# Tuning a minibinder against a MerR family regulator

The target was a MerR family regulatory protein from Actinomycetes.

Target sequence: MGQPDDMLDDENYPAYTMGRAAEIVGCSQDFLRRLGEAKLIDPHRSAGGHRRYSRYQLRLAARAHRMCEQGTDMAAACRIIILEDQLEEALRHNQSDPTH

Starting binder: MNVEDIYKELKEKFPDKEIHVEVPAIAPGAIEAEYDEEDEYTYVIREALDKRGEPVVVMEIAVKTKDEKLREEIKEFAEELFEKLLNQ

Here is the predicted structure of the unmutated complex.
């Protein structure tokens, strides 16, 4: 068991239920489930099997939801987000190159 | 009382029930219970507010039952147990 404050501050800690995640993002629970099927989000499963989302995953869901509201197909939105994040990481690596 | 005592107390009170417990944090909050038709578990969940004011899970109890009376019993007992954790 980690310290309570440490767990609540970690953006990657799976703190949100599916219901709360959908409420915060402004989407349906089915939308979140489909994002998992599309491999954009792999939510943690609690001891009872309940899906739990991190704040980082909520941000990914919000990006996907905004694109879908603008007419982008969900599969395409997820792929675009994945590629954007890969590109951003590659650009950060070239700028700072911590392996040198 | 520690986090593992919550599971023990729940099993002692409800020995015939399949119970799963997770307590990722100890913090003040609110408790709710509801039945999920998809997996047929009743979930009793306590949520605290994070720095941004968003509710985050600090306790989850999953019990395989659709009995509404039992749901309220578990919710009340779980609240008692968690309050003991908060006050120690």

All structures and outcomes here were predicted by computer, and none was tested in the lab.

## The binder's strands and the target's loops

The first mutant carried V56Y, in the binder's fourth strand, where the valine lay against the target's L8, A15 and Y16. The replacement was expected to help greatly, and it became the baseline, the design on which further mutants were built and judged.

Tyrosine kept the same three partners, and its larger ring probably covered this mostly nonpolar patch more fully. Elsewhere, binder E60 gained a hydrogen bond to target H50, while binder P24 lost contact with target Y13.

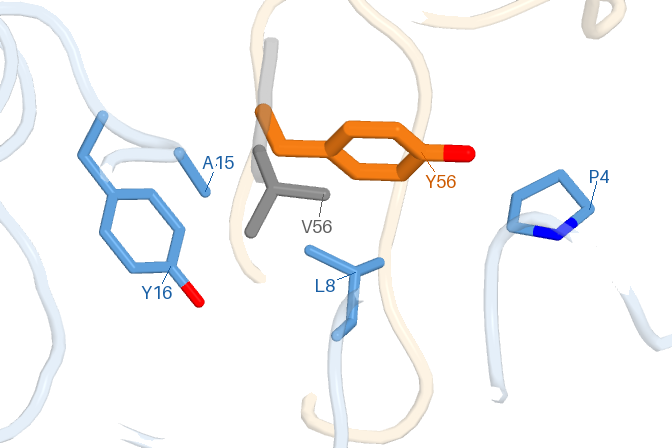
V56Y, with the old side chain in gray, the new one in orange, and target residues P4, L8, A15 and Y16 in blue. These views use one predicted model apiece and draw its polar contacts as dashes; the text counts only contacts that most of the models share.

In the binder's third strand, Y43D replaced a tyrosine that rested on target H50 and hydrogen-bonded to the backbone of target G48. This was expected to hurt badly, so the tyrosine stayed. Aspartate still touched H50 and even formed a hydrogen bond with it, but the link to G48 was gone. The shorter side chain apparently could not reach that backbone.

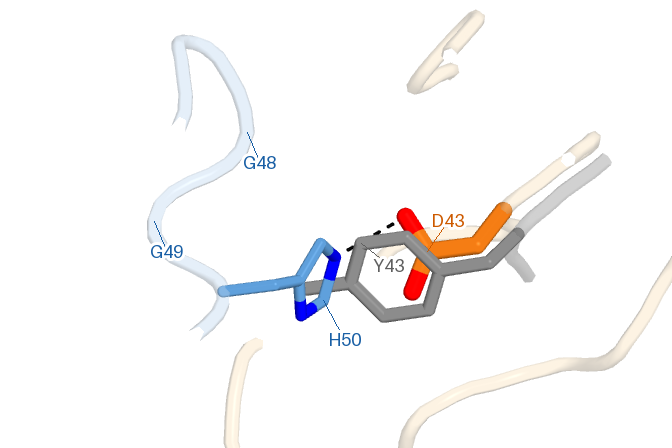
Y43D beside target residues G48, G49 and H50.

H20N changed a first-strand histidine that sat against the target's A47 and G48. It was expected to make little difference and was not kept. Asparagine touched the same two residues, and binder I26 picked up a contact with target M1. This spot seemed not to need the histidine ring in particular.

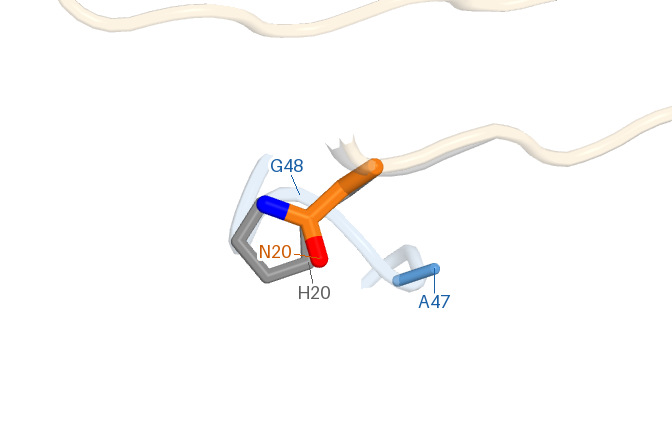
H20N with target residues A47 and G48.

## A loop near the target's N-terminus

I26L altered a binder loop residue that only grazed target P4. Neither help nor harm was expected, and the baseline stood. Leucine lay against the target's M1 and G2, while binder E38 lost its salt bridge to target R33. The changes may have offset each other, or both may have mattered little.

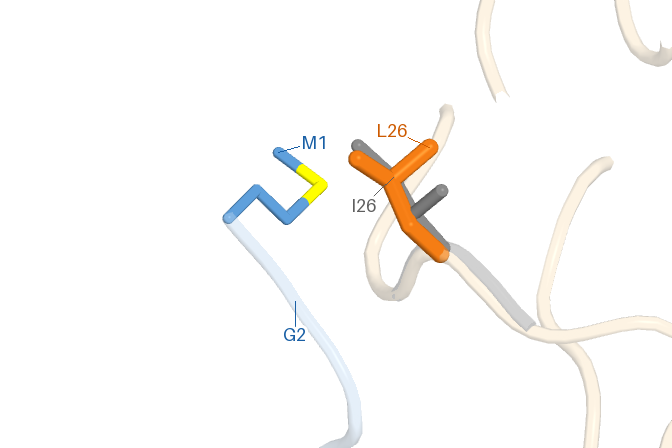
I26L next to target residues M1 and G2.

## The third and fourth strands

E47D shortened a third-strand glutamate that lay along target R20 and formed a salt bridge with it. The replacement was expected to hurt severely and was dropped. The mutant could not be placed on the target with confidence, so there were no new contacts to examine. Aspartate keeps the negative charge but is one carbon shorter, which suggested that reach mattered here.

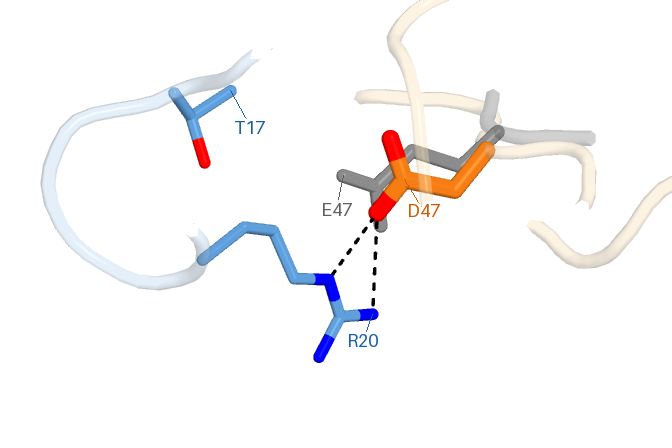
E47D with target residues T17 and R20.

Y43F removed only the hydroxyl from the binder tyrosine that touched target H50 and bonded to the backbone of target G48. This was expected to hurt a great deal, and tyrosine was retained. No reliable binding arrangement emerged. Phenylalanine keeps the ring but cannot make the hydrogen bond, so both replacements at this position pointed to the G48 bond as the likely requirement.

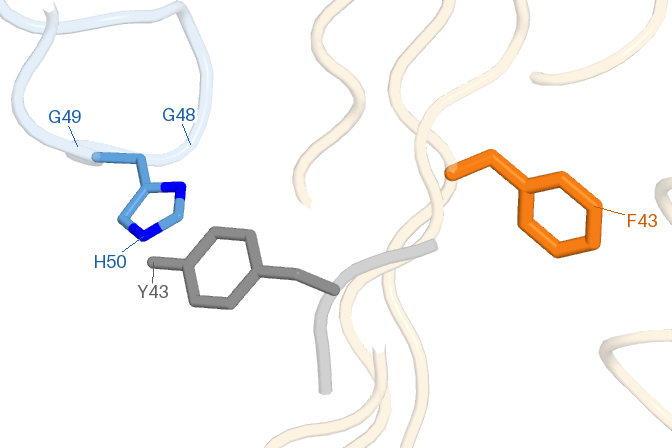
Y43F, laid onto the earlier design's pose, with target residues G48, G49 and H50.

In the fourth strand, E54L replaced a glutamate that leaned on target I24. It was expected to help, and it joined V56Y in the baseline. Leucine held on to I24 and also reached target Y16. A nonpolar side chain probably suited that isoleucine and aromatic ring better than a carboxylate, which is costly to shield from water.

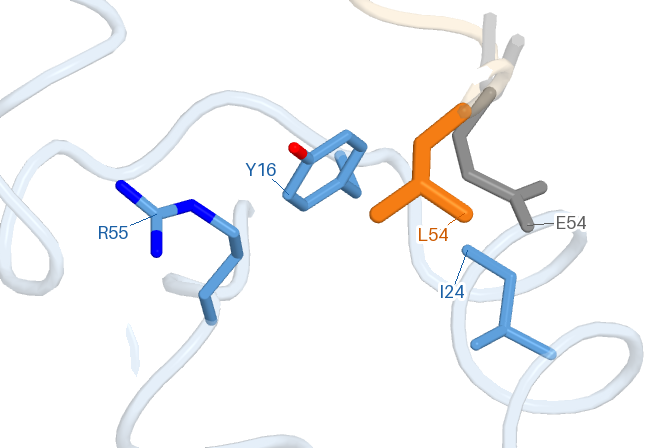
E54L among target residues Y16, I24 and R55.

## Strand positions off the contact surface

T42F put a large ring in place of a third-strand threonine that had no consistent contact with the target. The mutant was set aside because the change was expected to hurt. Phenylalanine found no lasting partner on the target either, although binder E34 gained a hydrogen bond to target H50. The contacts did not explain the setback.

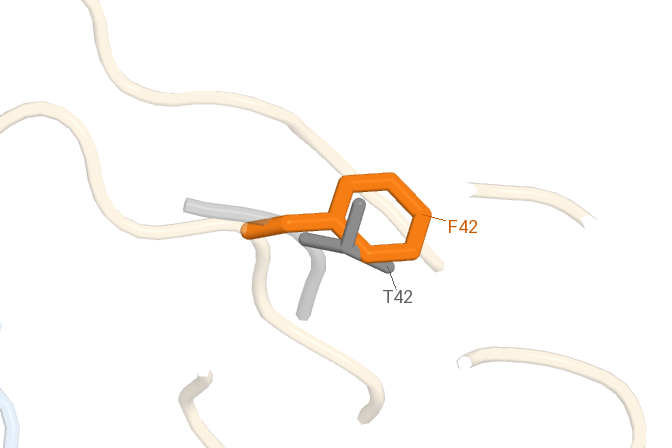
T42F, with no target residue close enough to draw.

A33I enlarged a second-strand alanine that also stood clear of the target. It was expected to leave things much as they were, and was not carried forward. Isoleucine stayed out of the interface, and the bond between binder E34 and target H50 appeared again. In neither mutant did that extra hydrogen bond come with an improvement.

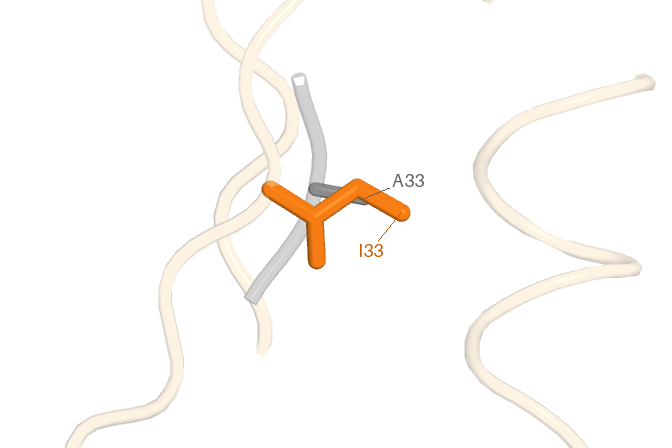
A33I, with no target residue in the close-up.

## Around the target's N-terminal region and R20

Y56V restored the binder's original valine in place of the tyrosine, which in this baseline touched the target's P4, L8, A15 and Y16. The reversal was expected to hurt greatly, so tyrosine remained.

Valine kept three of those partners but lost P4. New contacts elsewhere did not compensate: binder D50 met target L8, and binder K51 made a backbone hydrogen bond with target D5. Tyrosine had now outdone valine in two backgrounds, supporting the idea that this patch favored a broad side chain.

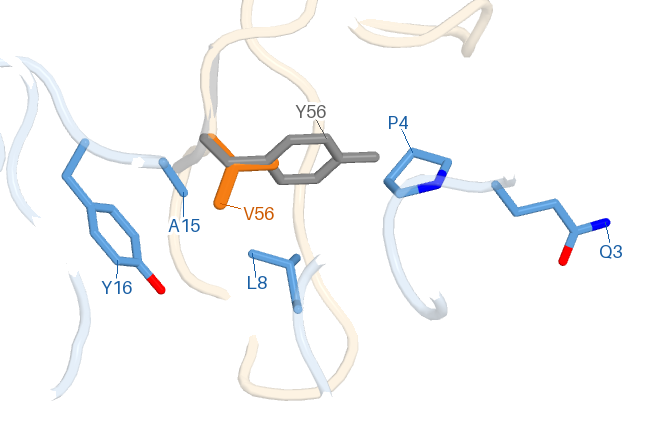
Y56V with target residues Q3, P4, L8, A15 and Y16.

L49T exchanged a third-strand leucine that just brushed target Q3. No real effect was expected, and the baseline was unchanged. Threonine made no regular contact with the target, while binder R52 gained a salt bridge to target D9. The leucine's glancing contact was probably worth little.

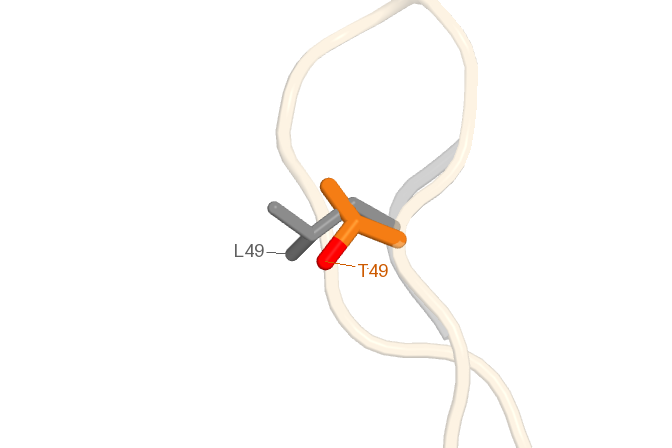
L49T, with no target residue near enough to show.

E47L put a nonpolar side chain where the binder's glutamate paired with target R20. It was expected to hurt badly and went no further. The prediction gave no dependable placement for the binder. Leucine could in principle lie along an arginine's carbon chain, but it cannot form a salt bridge, and that was the likely problem.

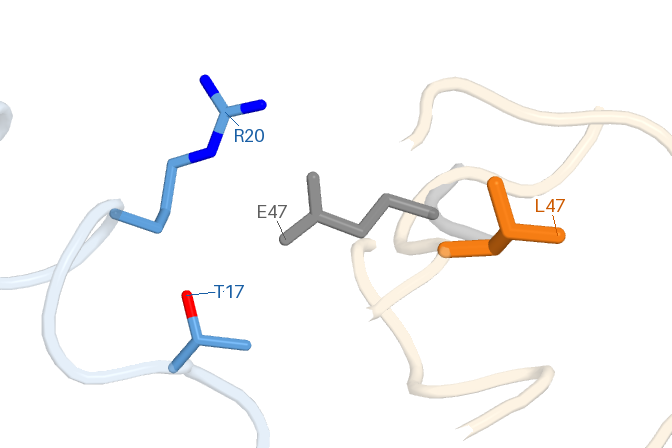
E47L near target residues T17 and R20.

E47K reversed the charge of the same binder glutamate opposite target R20. This replacement was also expected to hurt severely, and glutamate stayed. Again the binder's position was uncertain. Lysine would bring a positive charge up to the arginine and probably repel it. Together, the three replacements suggested that the position needed both a negative charge and glutamate's length.

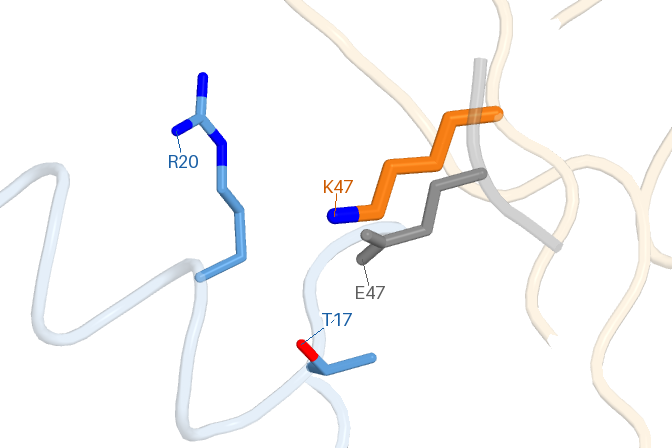
E47K near target residues T17 and R20.

## Between the target's T17 and H50

I45Y replaced a third-strand isoleucine in light contact with the target's T17 and H50. The change was expected to hurt and was not adopted. Tyrosine made fuller contact with both residues, so the contacts alone did not account for the result. Its bulk or its polar hydroxyl may have been awkward to accommodate.

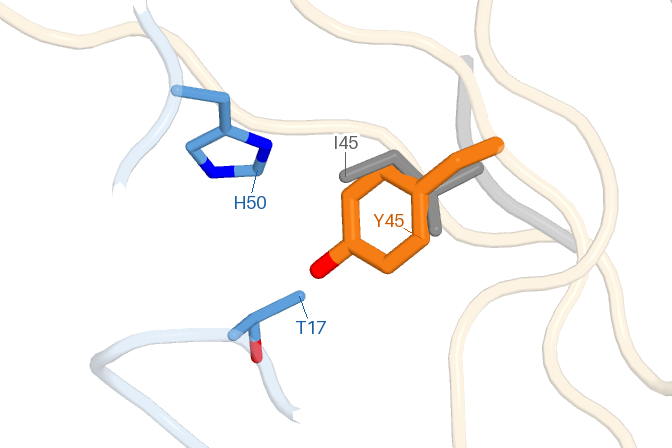
I45Y with target residues T17 and H50.

## The binder's second helix

Near the binder's C-terminus, L86M changed a leucine with no persistent target contact. It was expected to be about neutral, so leucine was kept. Methionine did not engage the target either, and exchanging one nonpolar side chain for another probably disturbed little.

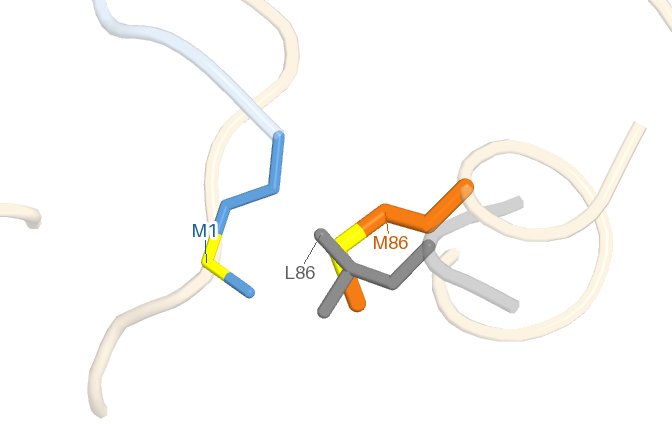
L86M with target residue M1.

One position along, N87M replaced an asparagine that likewise lacked a regular partner on the target. Little change was expected, and the baseline stood. Methionine gained no lasting contact, which suggested that extra nonpolar surface here offered the interface nothing.

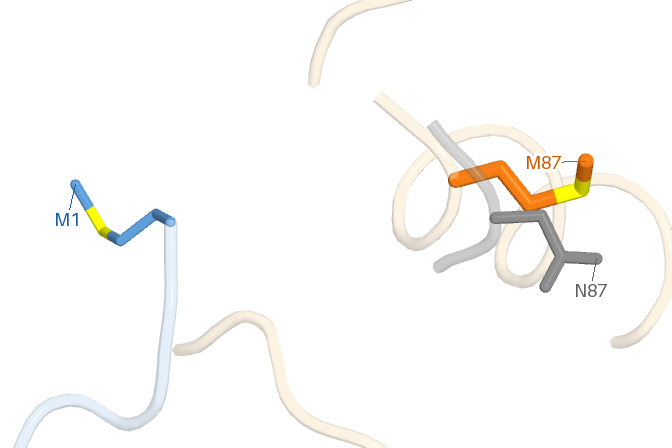
N87M with target residue M1.

## The first strand and the periphery

E22S shortened a glutamate in the binder's first strand. That glutamate touched the target's S46 and A47, hydrogen-bonded to the A47 backbone and formed a salt bridge with target R52. The replacement was expected to hurt greatly and was discarded. Serine kept none of those contacts, presumably because it had neither the length to reach across nor the charge to pair with arginine.

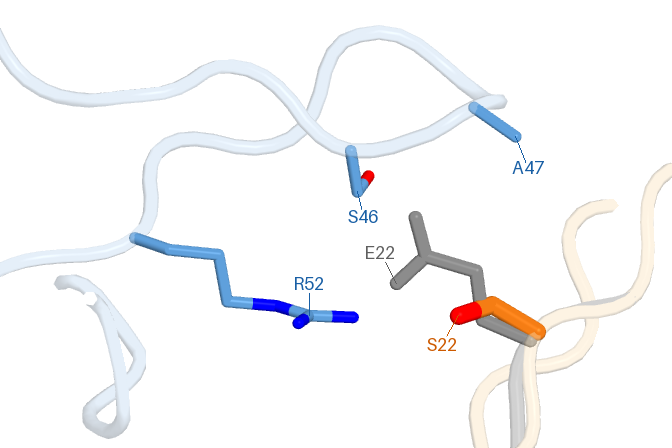
E22S with target residues S46, A47 and R52.

L86T returned to the second-helix leucine that sat outside the binder's contact surface. It was expected neither to help nor to hurt, and was left out. Threonine also stayed off the target, though binder I45 settled against target T17. With methionine and threonine both tolerated, this position appeared to have little say in predicted binding.

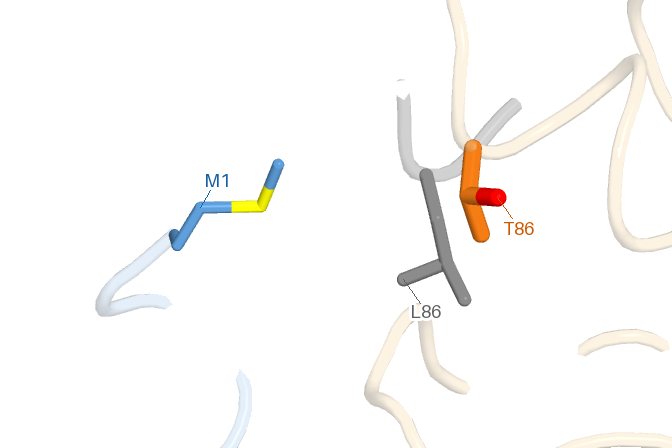
L86T with target residue M1.

Y41A trimmed a third-strand tyrosine that made no consistent contact with the target. This was expected to help, and it entered the baseline. Alanine made no such contact itself, but binder I45 now rested on target T17 and binder A62 on target G48. Removing the ring may have let the sheet sit more snugly. The T17 contact had also appeared with the neutral L86T, so it was unlikely to be the whole explanation.

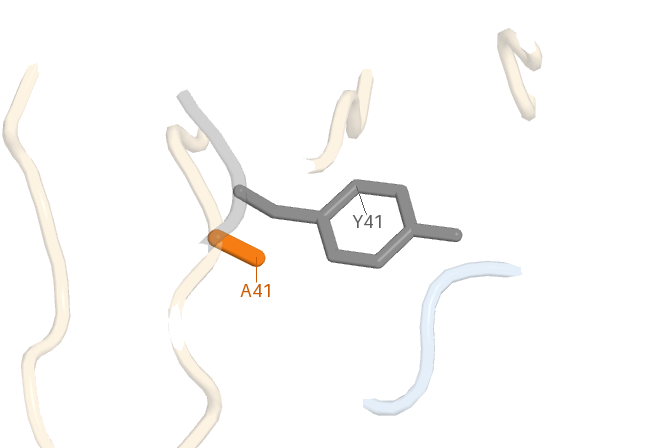
Y41A, with no target residue close enough to draw.

## The interface as a whole

The best design was Y41A/E54L/V56Y. Together, these replacements were expected to help greatly relative to the starting binder, and the interface was predicted with confidence.

Final binder: MNVEDIYKELKEKFPDKEIHVEVPAIAPGAIEAEYDEEDEATYVIREALDKRGLPYVVMEIAVKTKDEKLREEIKEFAEELFEKLLNQ

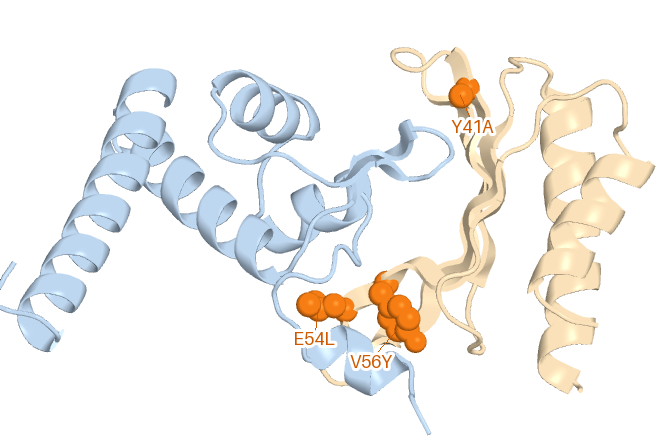
The final complex, with the target in pale blue, the binder in pale orange, and side chains that differ from the start as orange spheres.

The predictions favored a binder with three closely fitted polar anchors: a glutamate at 22 for target R52 and the A47 backbone, a tyrosine at 43 for target H50 and the G48 backbone, and a glutamate at 47 for target R20. Alongside them, the target's nonpolar surface favored a broad aromatic side chain at binder position 56, over L8, A15 and Y16, and a leucine at 54, against Y16 and I24.

Other modelled contacts were never tested by replacement. These included the backbone hydrogen bond between binder V57 and target A15, and the bonds from binder E60 to the target's S46, H50 and R52. Binder positions 20, 26, 33, 49, 86 and 87 tolerated what was tried without gaining from it.

Bulk was favored only in some places. The predictions preferred a small alanine at binder position 41 and argued against phenylalanine at 42 or tyrosine at 45. Above all, they favored keeping the ring at 56 and leaving the polar anchors intact, since even removing the hydroxyl at 43 or one carbon at 47 was expected to hurt badly.